Interviewer: The target is a YbaB/EbfC DNA-binding family protein from Amycolatopsis.

Target sequence: MHGEASNADGSVAVTVTPTGAVVDLRLTPEATQRPHTQLQRELLEAIRVATERAGEATPAPSAATRRLPPPRPSAAQRRRSRH

Starting binder: MKSKKEEIREYYNLAKILFNRIVELAEKEEEEEEEDEELYIYVFFDIAYGLFYEIREEIKKDDDEELREILKDVDKMAAFAEKVKKKRKKKRKR

The two are predicted to dock like this:
Amino acid sequence: MHGEASNADGSVAVTVTPTGAVVDLRLTPEATQRPHTQLQRELLEAIRVATERAGEATPAPSAATRRLPPPRPSAAQRRRSRH
Amino acid sequence: MKSKKEEIREYYNLAKILFNRIVELAEKEEEEEEEDEELYIYVFFDIAYGLFYEIREEIKKDDDEELREILKDVDKMAAFAEKVKKKRKKKRKR
Repeated sequence: MHGEASNADGSVAVTVTPTGAVVDLRLTPEATQRPHTQLQRELLEAIRVATERAGEATPAPSAATRRLPPPRPSAAQRRRSRH
Repeated sequence: MKSKKEEIREYYNLAKILFNRIVELAEKEEEEEEEDEELYIYVFFDIAYGLFYEIREEIKKDDDEELREILKDVDKMAAFAEKVKKKRKKKRKR
């Protein structure tokens, strides 16, 4: 499952694997219209967000719910709420 | 808790991603995608420039073999990207 993210105006788009490896990076000319340090931060942020999405393996926020046999997207805290 | 060294590794990985795009686009020769190539080169140099500064500052505090290797690698990538940039500009001039 790949994770995807882009910056606010879509001038930066990244696709990453669940391990955090970037498999695609796309830029548009609009990306050069902002300060260089801002662009670098947006690139790193997009990668960070895409990596988190790839690690969660779902398109929606995954909260532990009592209704699901829940695969937990991340094992930060485990509770056996329901099977 | 992100150390400066870990931050340098993040930027280094980003630089490598952009460099791989530059190499891929350079191999296509005479493609109309040369404008996309210049964009990736532009962003790559911004990142490389910052890496040169931050690595040199960090080595002053604590000499580190990994950081020296990263510095050498980024320097090599920048040299290649510079050649690609100059080659493409020559093709655009009459």

All structures and binding outcomes here are computed predictions rather than experimental measurements.

The first design edits the binder with F44Y and E54D, where neither original residue keeps a steady hold on the target. What happens?

Designer: It underperforms the starting baseline in silico by a wide margin. No reliable binding pose emerges, and the contacts don't explain why.

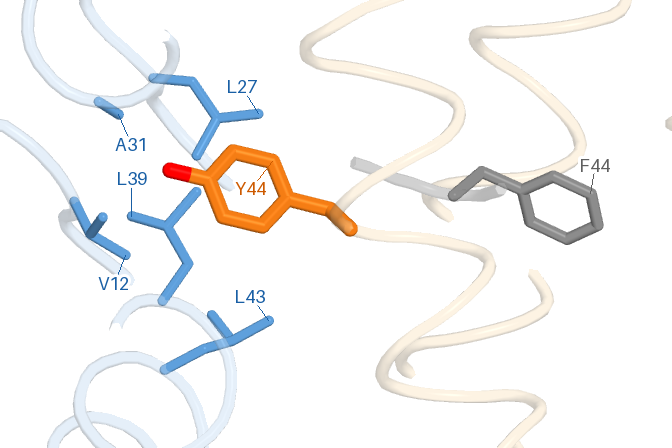
F44Y near target Leu27, Leu39 and Leu43, with the old side chain gray, the new one orange and target residues blue. Each close-up shows one of several predicted models, with close polar atoms joined by dashes; the text goes by what most predictions agree on, which may be fewer bonds.

Interviewer: What about E10Q, I17F and V43T? Binder Glu10 grazes target Leu44, Ile17 rests on target Val22 and Leu25, and Val43 on target Leu27 and Leu39.

Designer: This outperforms in silico and becomes the baseline. The pose shifts: Phe17 spans target Val22 through Leu25, Thr43 meets target Thr32, and binder Asn13 gains a hydrogen bond to target Gly20's backbone. The broad ring plausibly covers that stretch better, though no edit is isolated.

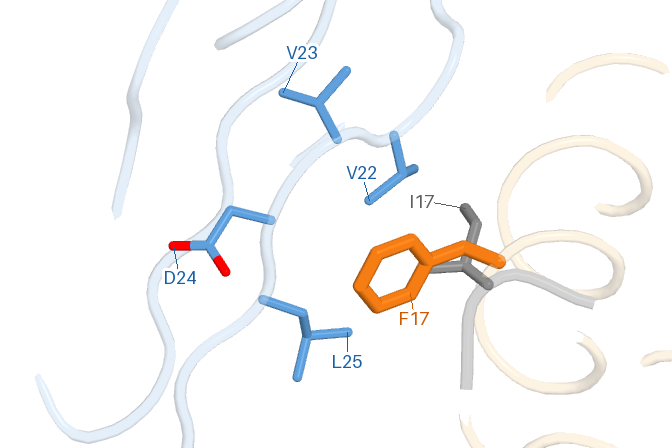
I17F beside target Val22 through Leu25.

Interviewer: And N13I with L39V? Besides that bond, binder Asn13 touches target Gly20 and Ala21, while binder Leu39 touches target Thr32.

Designer: In silico it underperforms, so the baseline stays. Val39 still reaches target Thr32, but Ile13 only leans on target Gly20. Its side chain cannot hydrogen-bond, a likely cost.

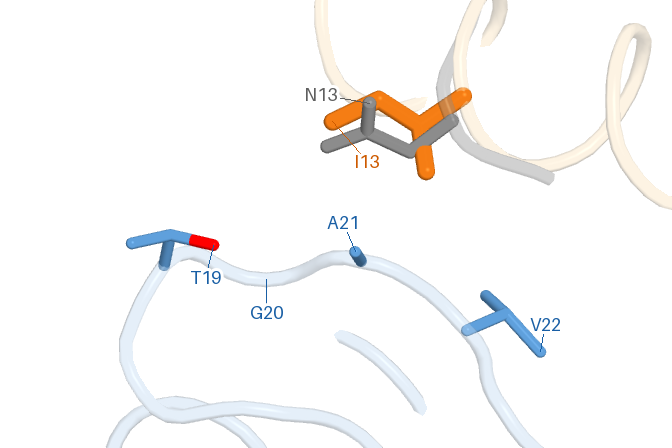
N13I beside target Thr19 through Val22.

Interviewer: Take Q10R, I47T and E54N. Binder Ile47 sits against target His36, Leu39 and Gln40. Gln10 brushes target Leu44 and Arg48, and Glu54 brushes target Gln40.

Designer: The design underperforms badly in silico and is dropped, with no dependable pose. Threonine may be too small and polar for that patch, and Arg10 might repel target Arg48.

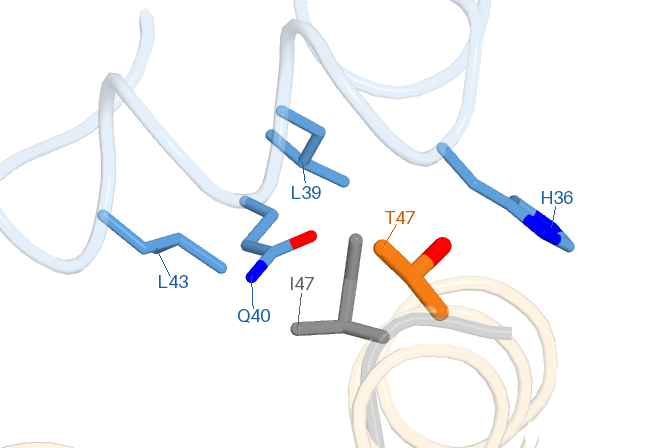
I47T with target His36, Leu39, Gln40 and Leu43.

Interviewer: How do Y11L, N13D and L51I fare? Binder Tyr11 contacts target Leu44, Asn13 bonds to target Gly20, and Leu51 contacts target Gln40 and Leu44.

Designer: They underperform in silico and are discarded. In a shifted pose, Leu11 touches target Gln40 and Leu44, while Asp13 and Ile51 lose steady contact. Aspartate lacks asparagine's hydrogen-bond donor, which may contribute.

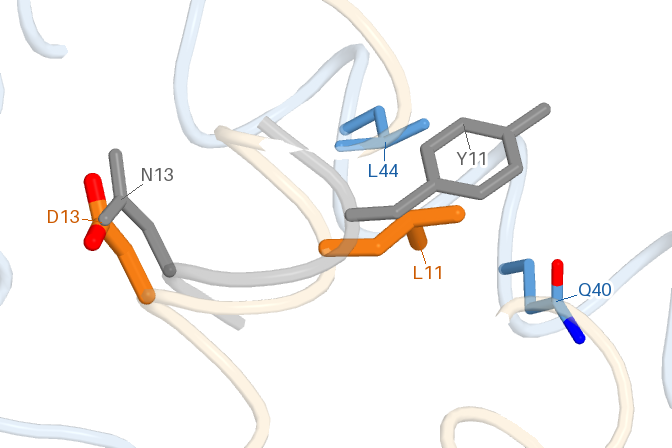
N13D and Y11L, with target Gln40 and Leu44.

Interviewer: Consider F17E, L18Y, I47V and L51F. Binder Phe17 covers target Val22 through Leu25, Leu18 skims target Leu25, and Ile47 and Leu51 lie along the target helix around Gln40.

Designer: This underperforms heavily in silico, and the baseline holds. No pose is trustworthy. Putting a charge in place of the ring on a largely nonpolar patch is one suspect among four.

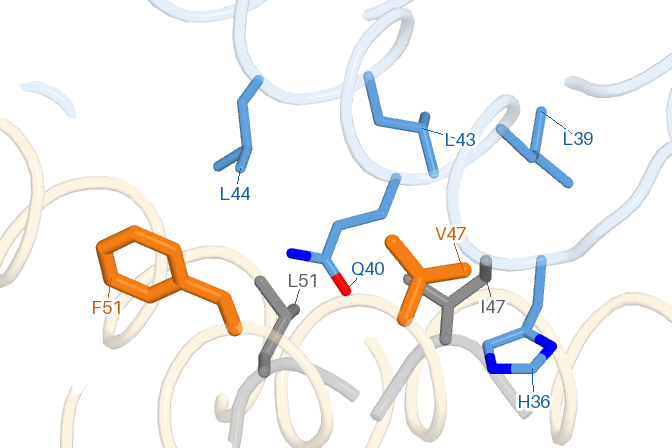
I47V and L51F, with target His36, Leu39, Gln40, Leu43 and Leu44.

Interviewer: What of K2M with F44Y? Binder Lys2 has no steady contact, and Phe44 just brushes target Leu25 and Leu27.

Designer: The pair outperforms in silico and is carried forward. Met2 makes no steady contact and Tyr44 only grazes target Leu27, but binder Arg21 gains a salt bridge to target Asp24 and a hydrogen bond to target Leu25's backbone. The benefit may therefore be indirect.

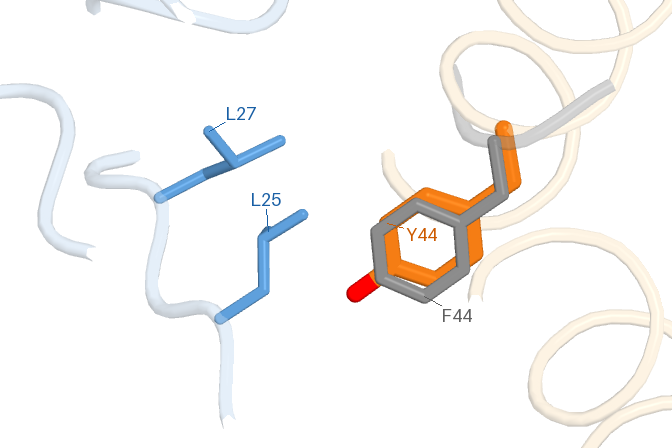
F44Y beside target Leu25 and Leu27.

Interviewer: Then L39I, D46N, E54D and F80I? Binder Asp46 rests on target His36, and Glu54 hydrogen-bonds to target Gln40. Binder Leu39 and Phe80 have no steady partner.

Designer: We get a new baseline, as it outperforms in silico. Asn46 and Asp54 preserve those contacts, Ile39 picks up target Thr32, and binder Gln10 meets target Arg48. That added packing may help. Both edits from the first design are now included, so their effect seems to depend on context.

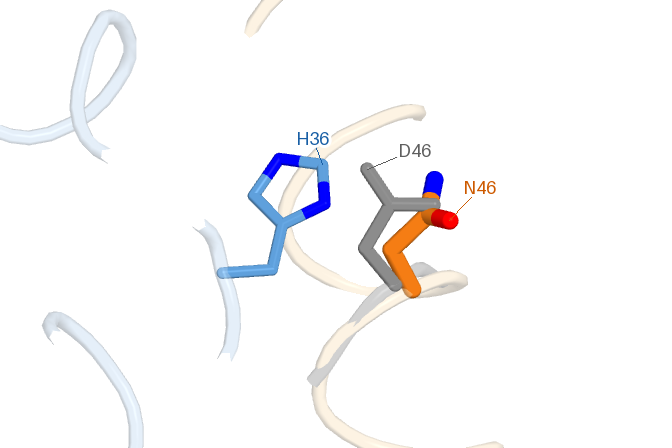
D46N beside target His36.

Interviewer: Suppose we make F17A and Y42Q. Binder Phe17 spans target Val22 through Leu25, and Tyr42 leans on target His36.

Designer: That underperforms in silico and isn't kept. Ala17 reaches only target Val22, and Gln42 touches nothing steadily. Binder Leu18 and Tyr44 close in on target Leu25, but apparently cannot make up for the lost rings.

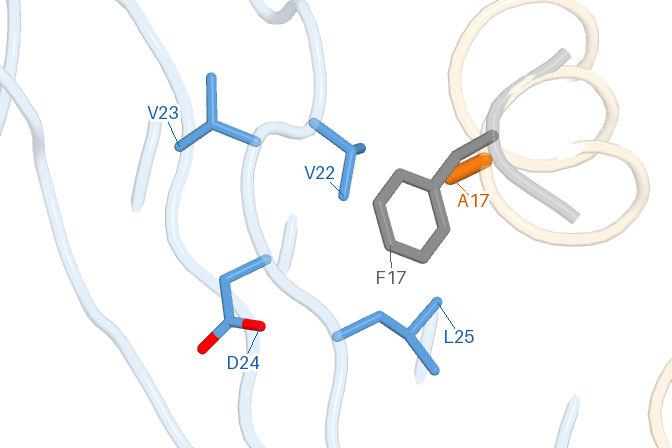
F17A beside target Val22 through Leu25.

Interviewer: How about F17L, I39V, Y40F and Y42R? Binder Phe17 and Tyr42 sit as before, and Ile39 touches target Thr32. Tyr40 rests on target Leu27 and Thr32 and hydrogen-bonds to Leu27's backbone.

Designer: It underperforms sharply in silico, leaving the baseline unchanged. Phe40 touches more target residues but lacks the hydroxyl for that bond. Leu17 covers only target Val22 and Leu25, and Arg42 loses target His36. Extra packing doesn't appear to offset these losses.

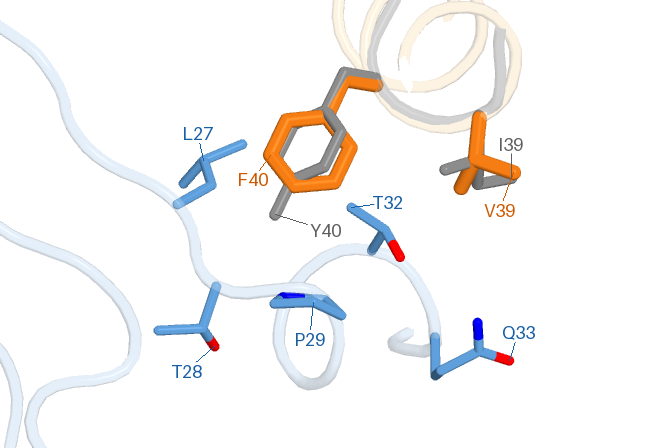
Y40F and I39V, with target Leu27, Thr28, Pro29, Thr32 and Gln33.

Interviewer: And E27K, E34D and K85I, at binder positions without steady target contact?

Designer: It is about level in silico, so the baseline remains. The new residues don't engage the target either, which probably explains it.

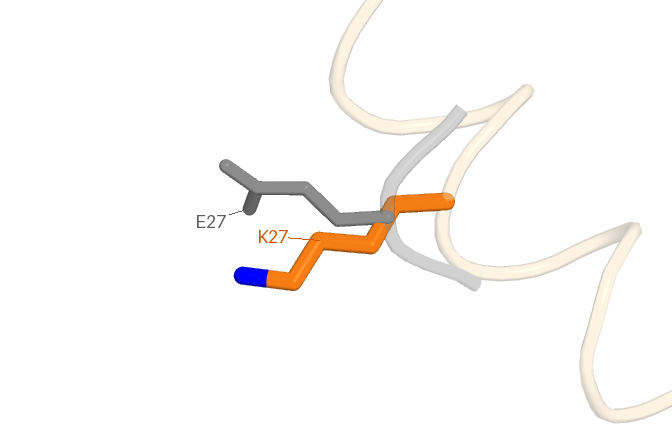
E27K, with no target residue near enough to draw.

Interviewer: What do E29L and Y42L do? Binder Glu29 makes no steady contact, and Tyr42 lies against target His36.

Designer: They outperform in silico and join the baseline. Neither leucine holds the target, but binder Asn46 gains a hydrogen bond to target His36. Perhaps removing the ring lets that bond form. It also suggests that losing Tyr42 was not the main trouble earlier.

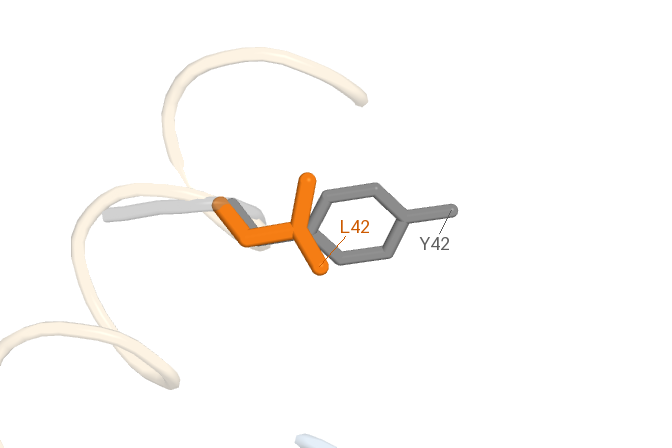
Y42L, with no target residue near enough to draw.

Interviewer: Now N13S and Y40T. Binder Asn13 and Tyr40 hydrogen-bond to the target backbone at Gly20 and Leu27, respectively.

Designer: The design underperforms in silico and is set aside. Ser13 bonds to the backbone at target Gly20 and Val22, whereas Thr40 loses steady contact. Position 40 is the likelier cause, since threonine has a hydroxyl but lacks tyrosine's reach.

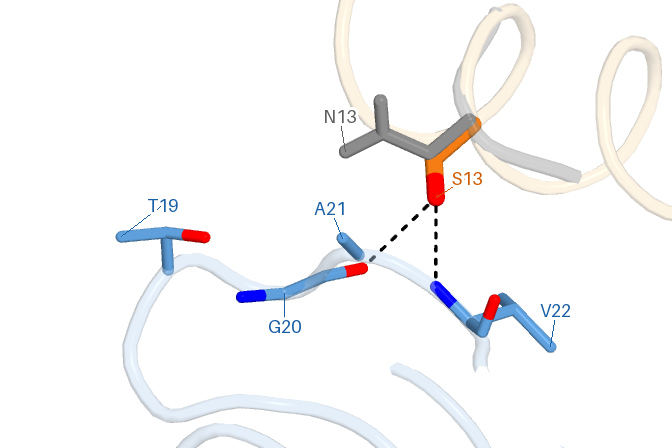
N13S beside target Thr19 through Val22.

Interviewer: What follows from Q10M, L14K, D36Y and Y40T? Binder Gln10 touches target Ile47, Leu14 touches target Leu44 and Ile47, Asp36 is free of steady contact, and Tyr40 bonds to target Leu27.

Designer: It underperforms severely in silico, with no credible pose, and is discarded. Lys14 would bring a charge to a hydrophobic patch, possibly compounding the loss of Tyr40.

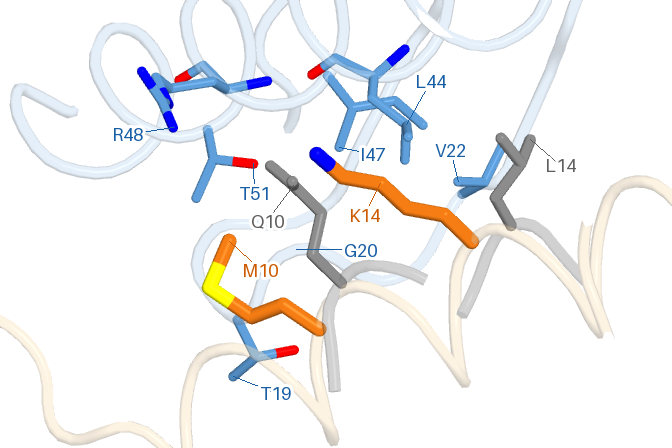
L14K and Q10M, with target residues including Val22, Leu44, Ile47 and Arg48.

Interviewer: Take E37H and Y44F. Binder Glu37 forms a salt bridge with target Arg78, and Tyr44 lightly touches target Leu25, Leu27 and His83.

Designer: The pair underperforms in silico by a long way, so both are dropped. The pose moves, and Phe44 settles on target Leu27. His37 loses the bridge, and binder Arg21 loses its links to target Asp24 and Leu25. Those links arrived alongside Tyr44, hinting that it supports them, though neither edit is isolated.

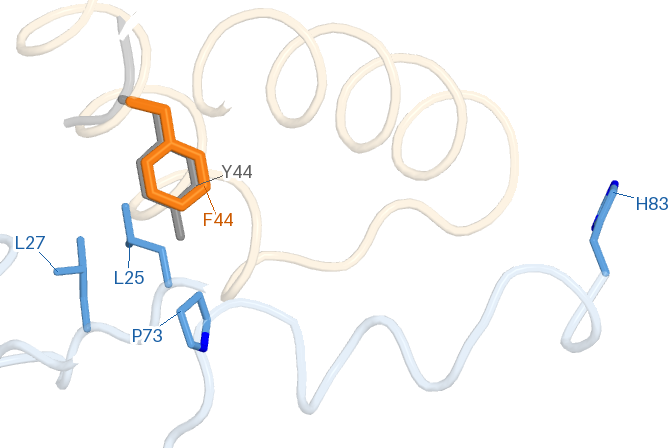
Y44F with target Leu25, Leu27, Pro73 and His83.

Interviewer: And Y11K, N20K, E34D and N46H? Binder Tyr11 rests on target Leu44, and Asn46 bonds to target His36. Asn20 has no steady contact, and Glu34 grazes target Arg78.

Designer: This one outperforms in silico and takes over as baseline. Lys11 keeps target Leu44, presumably through its hydrocarbon stem, and His46 lies against target His36 without the hydrogen bond. Lys20 and Asp34 make no steady contact. Nothing there clearly explains the gain.

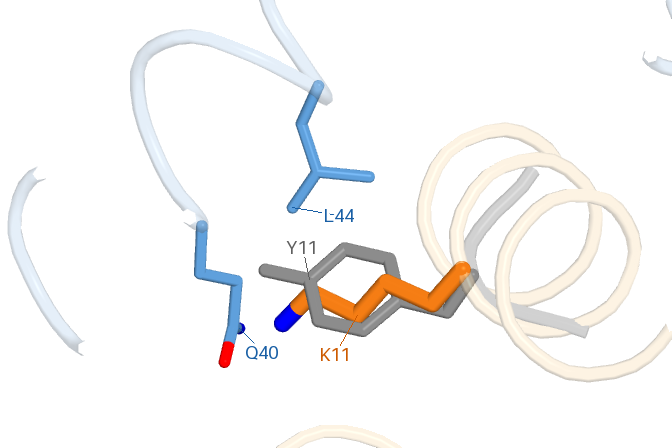
Y11K beside target Gln40 and Leu44.

Interviewer: What about K11R, N13D, L14F and F17Q? Binder Lys11 touches target Leu44, Asn13 bonds to target Gly20, Leu14 nestles against target Leu43, Leu44 and Ile47, and Phe17 covers target Val22 through Leu25.

Designer: In silico it underperforms greatly and is not retained. No convincing pose forms. Losing a hydrogen-bond donor, crowding Leu14's site and replacing the ring with a polar side chain could all contribute.

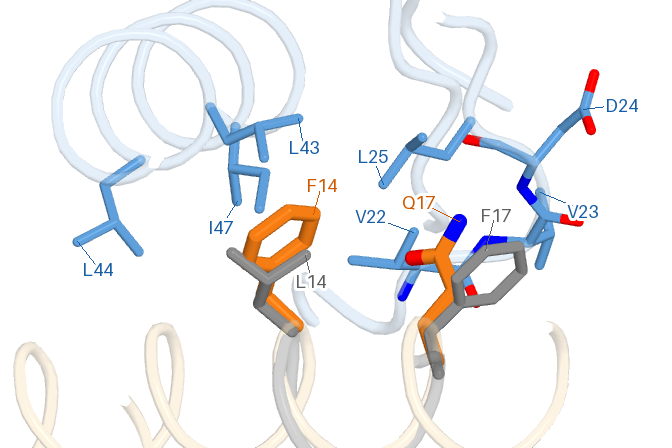
L14F and F17Q, with target Val22 through Leu25, Leu43, Leu44 and Ile47.

Interviewer: Consider I39V, Y40R, I47L and L51M. Binder Ile39 touches target Thr32, Tyr40 bonds to target Leu27, Ile47 meets target His36, Leu39 and Gln40, and Leu51 meets target Gln40.

Designer: The baseline stays, because this underperforms steeply in silico. Leu47 trades target His36 for Leu43, and Met51 adds target Leu44, but Val39 and Arg40 only skim their partners. Tyr40's backbone bond is gone, as is Arg21's, which probably outweighs the new packing.

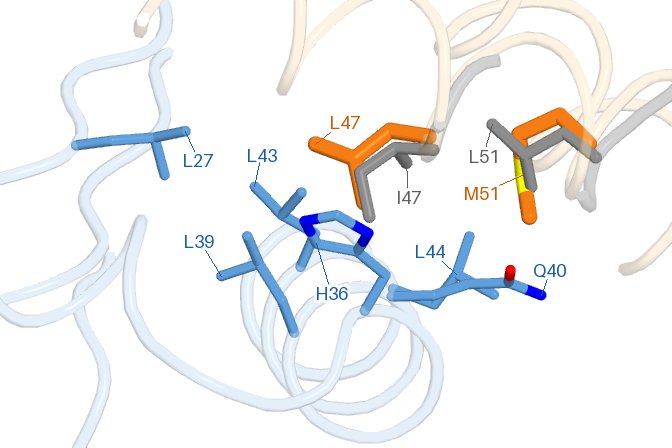
I47L and L51M, with target residues including His36, Leu39, Gln40, Leu43 and Leu44.

Interviewer: How do F17M, L18P and D54S fare? Binder Phe17 covers target Val22 through Leu25, Leu18 grazes target Leu25, and Asp54 hydrogen-bonds to target Gln40.

Designer: They underperform drastically in silico, give no reliable pose and are dropped. Proline probably disrupts the binder's first helix, and the other edits may weaken existing contacts.

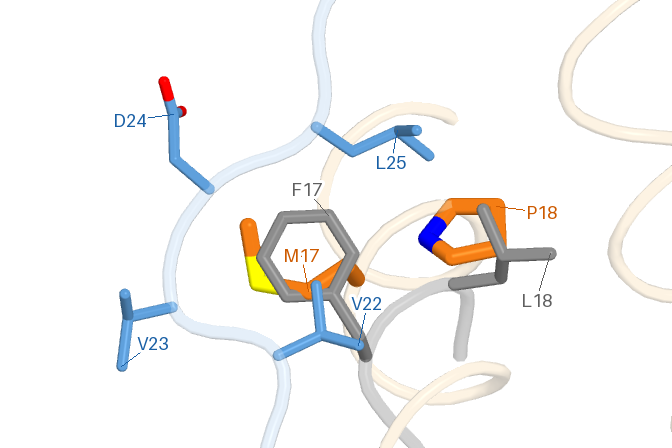
F17M and L18P beside target Val22 through Leu25.

Interviewer: Which design is best overall?

Designer: The baseline that added Y11K, N20K, E34D and N46H. It far outperforms the start in silico, with a confidently predicted interface.

Final binder: MMSKKEEIRQKYNLAKFLFKRIVELAEKLEEEEDEDEEIYILTYFHIAYGLFYDIREEIKKDDDEELREILKDVDKMAAIAEKVKKKRKKKRKR

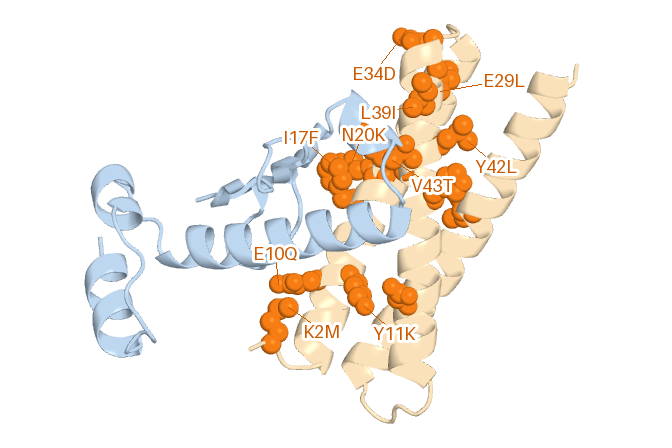
The final complex, with the target pale blue, the binder pale orange and side chains changed from the start as orange spheres.

Interviewer: So what does this target want from a binder?

Designer: Along target Gly20 through Leu27, the predictions favor backbone hydrogen bonds paired with broad packing. On the binder, that means a donor such as Asn13, a large ring like Phe17, Arg21 opposite target Asp24, and Tyr40 supplying both reach and a hydroxyl, with Tyr44 nearby.

Against the target helix from His36 to Arg48, they favor aliphatic binder residues at Leu14, Ile47 and Leu51, edged by polar Gln10, Lys11, His46 and Asp54. Binder Ile39 adds packing on target Thr32.

Because the edits came in groups, individual credit is uncertain. Still, the predictions argue against shrinking Phe17, replacing Tyr40, removing the donor at position 13, putting charges on hydrophobic patches or placing proline within a contacting helix.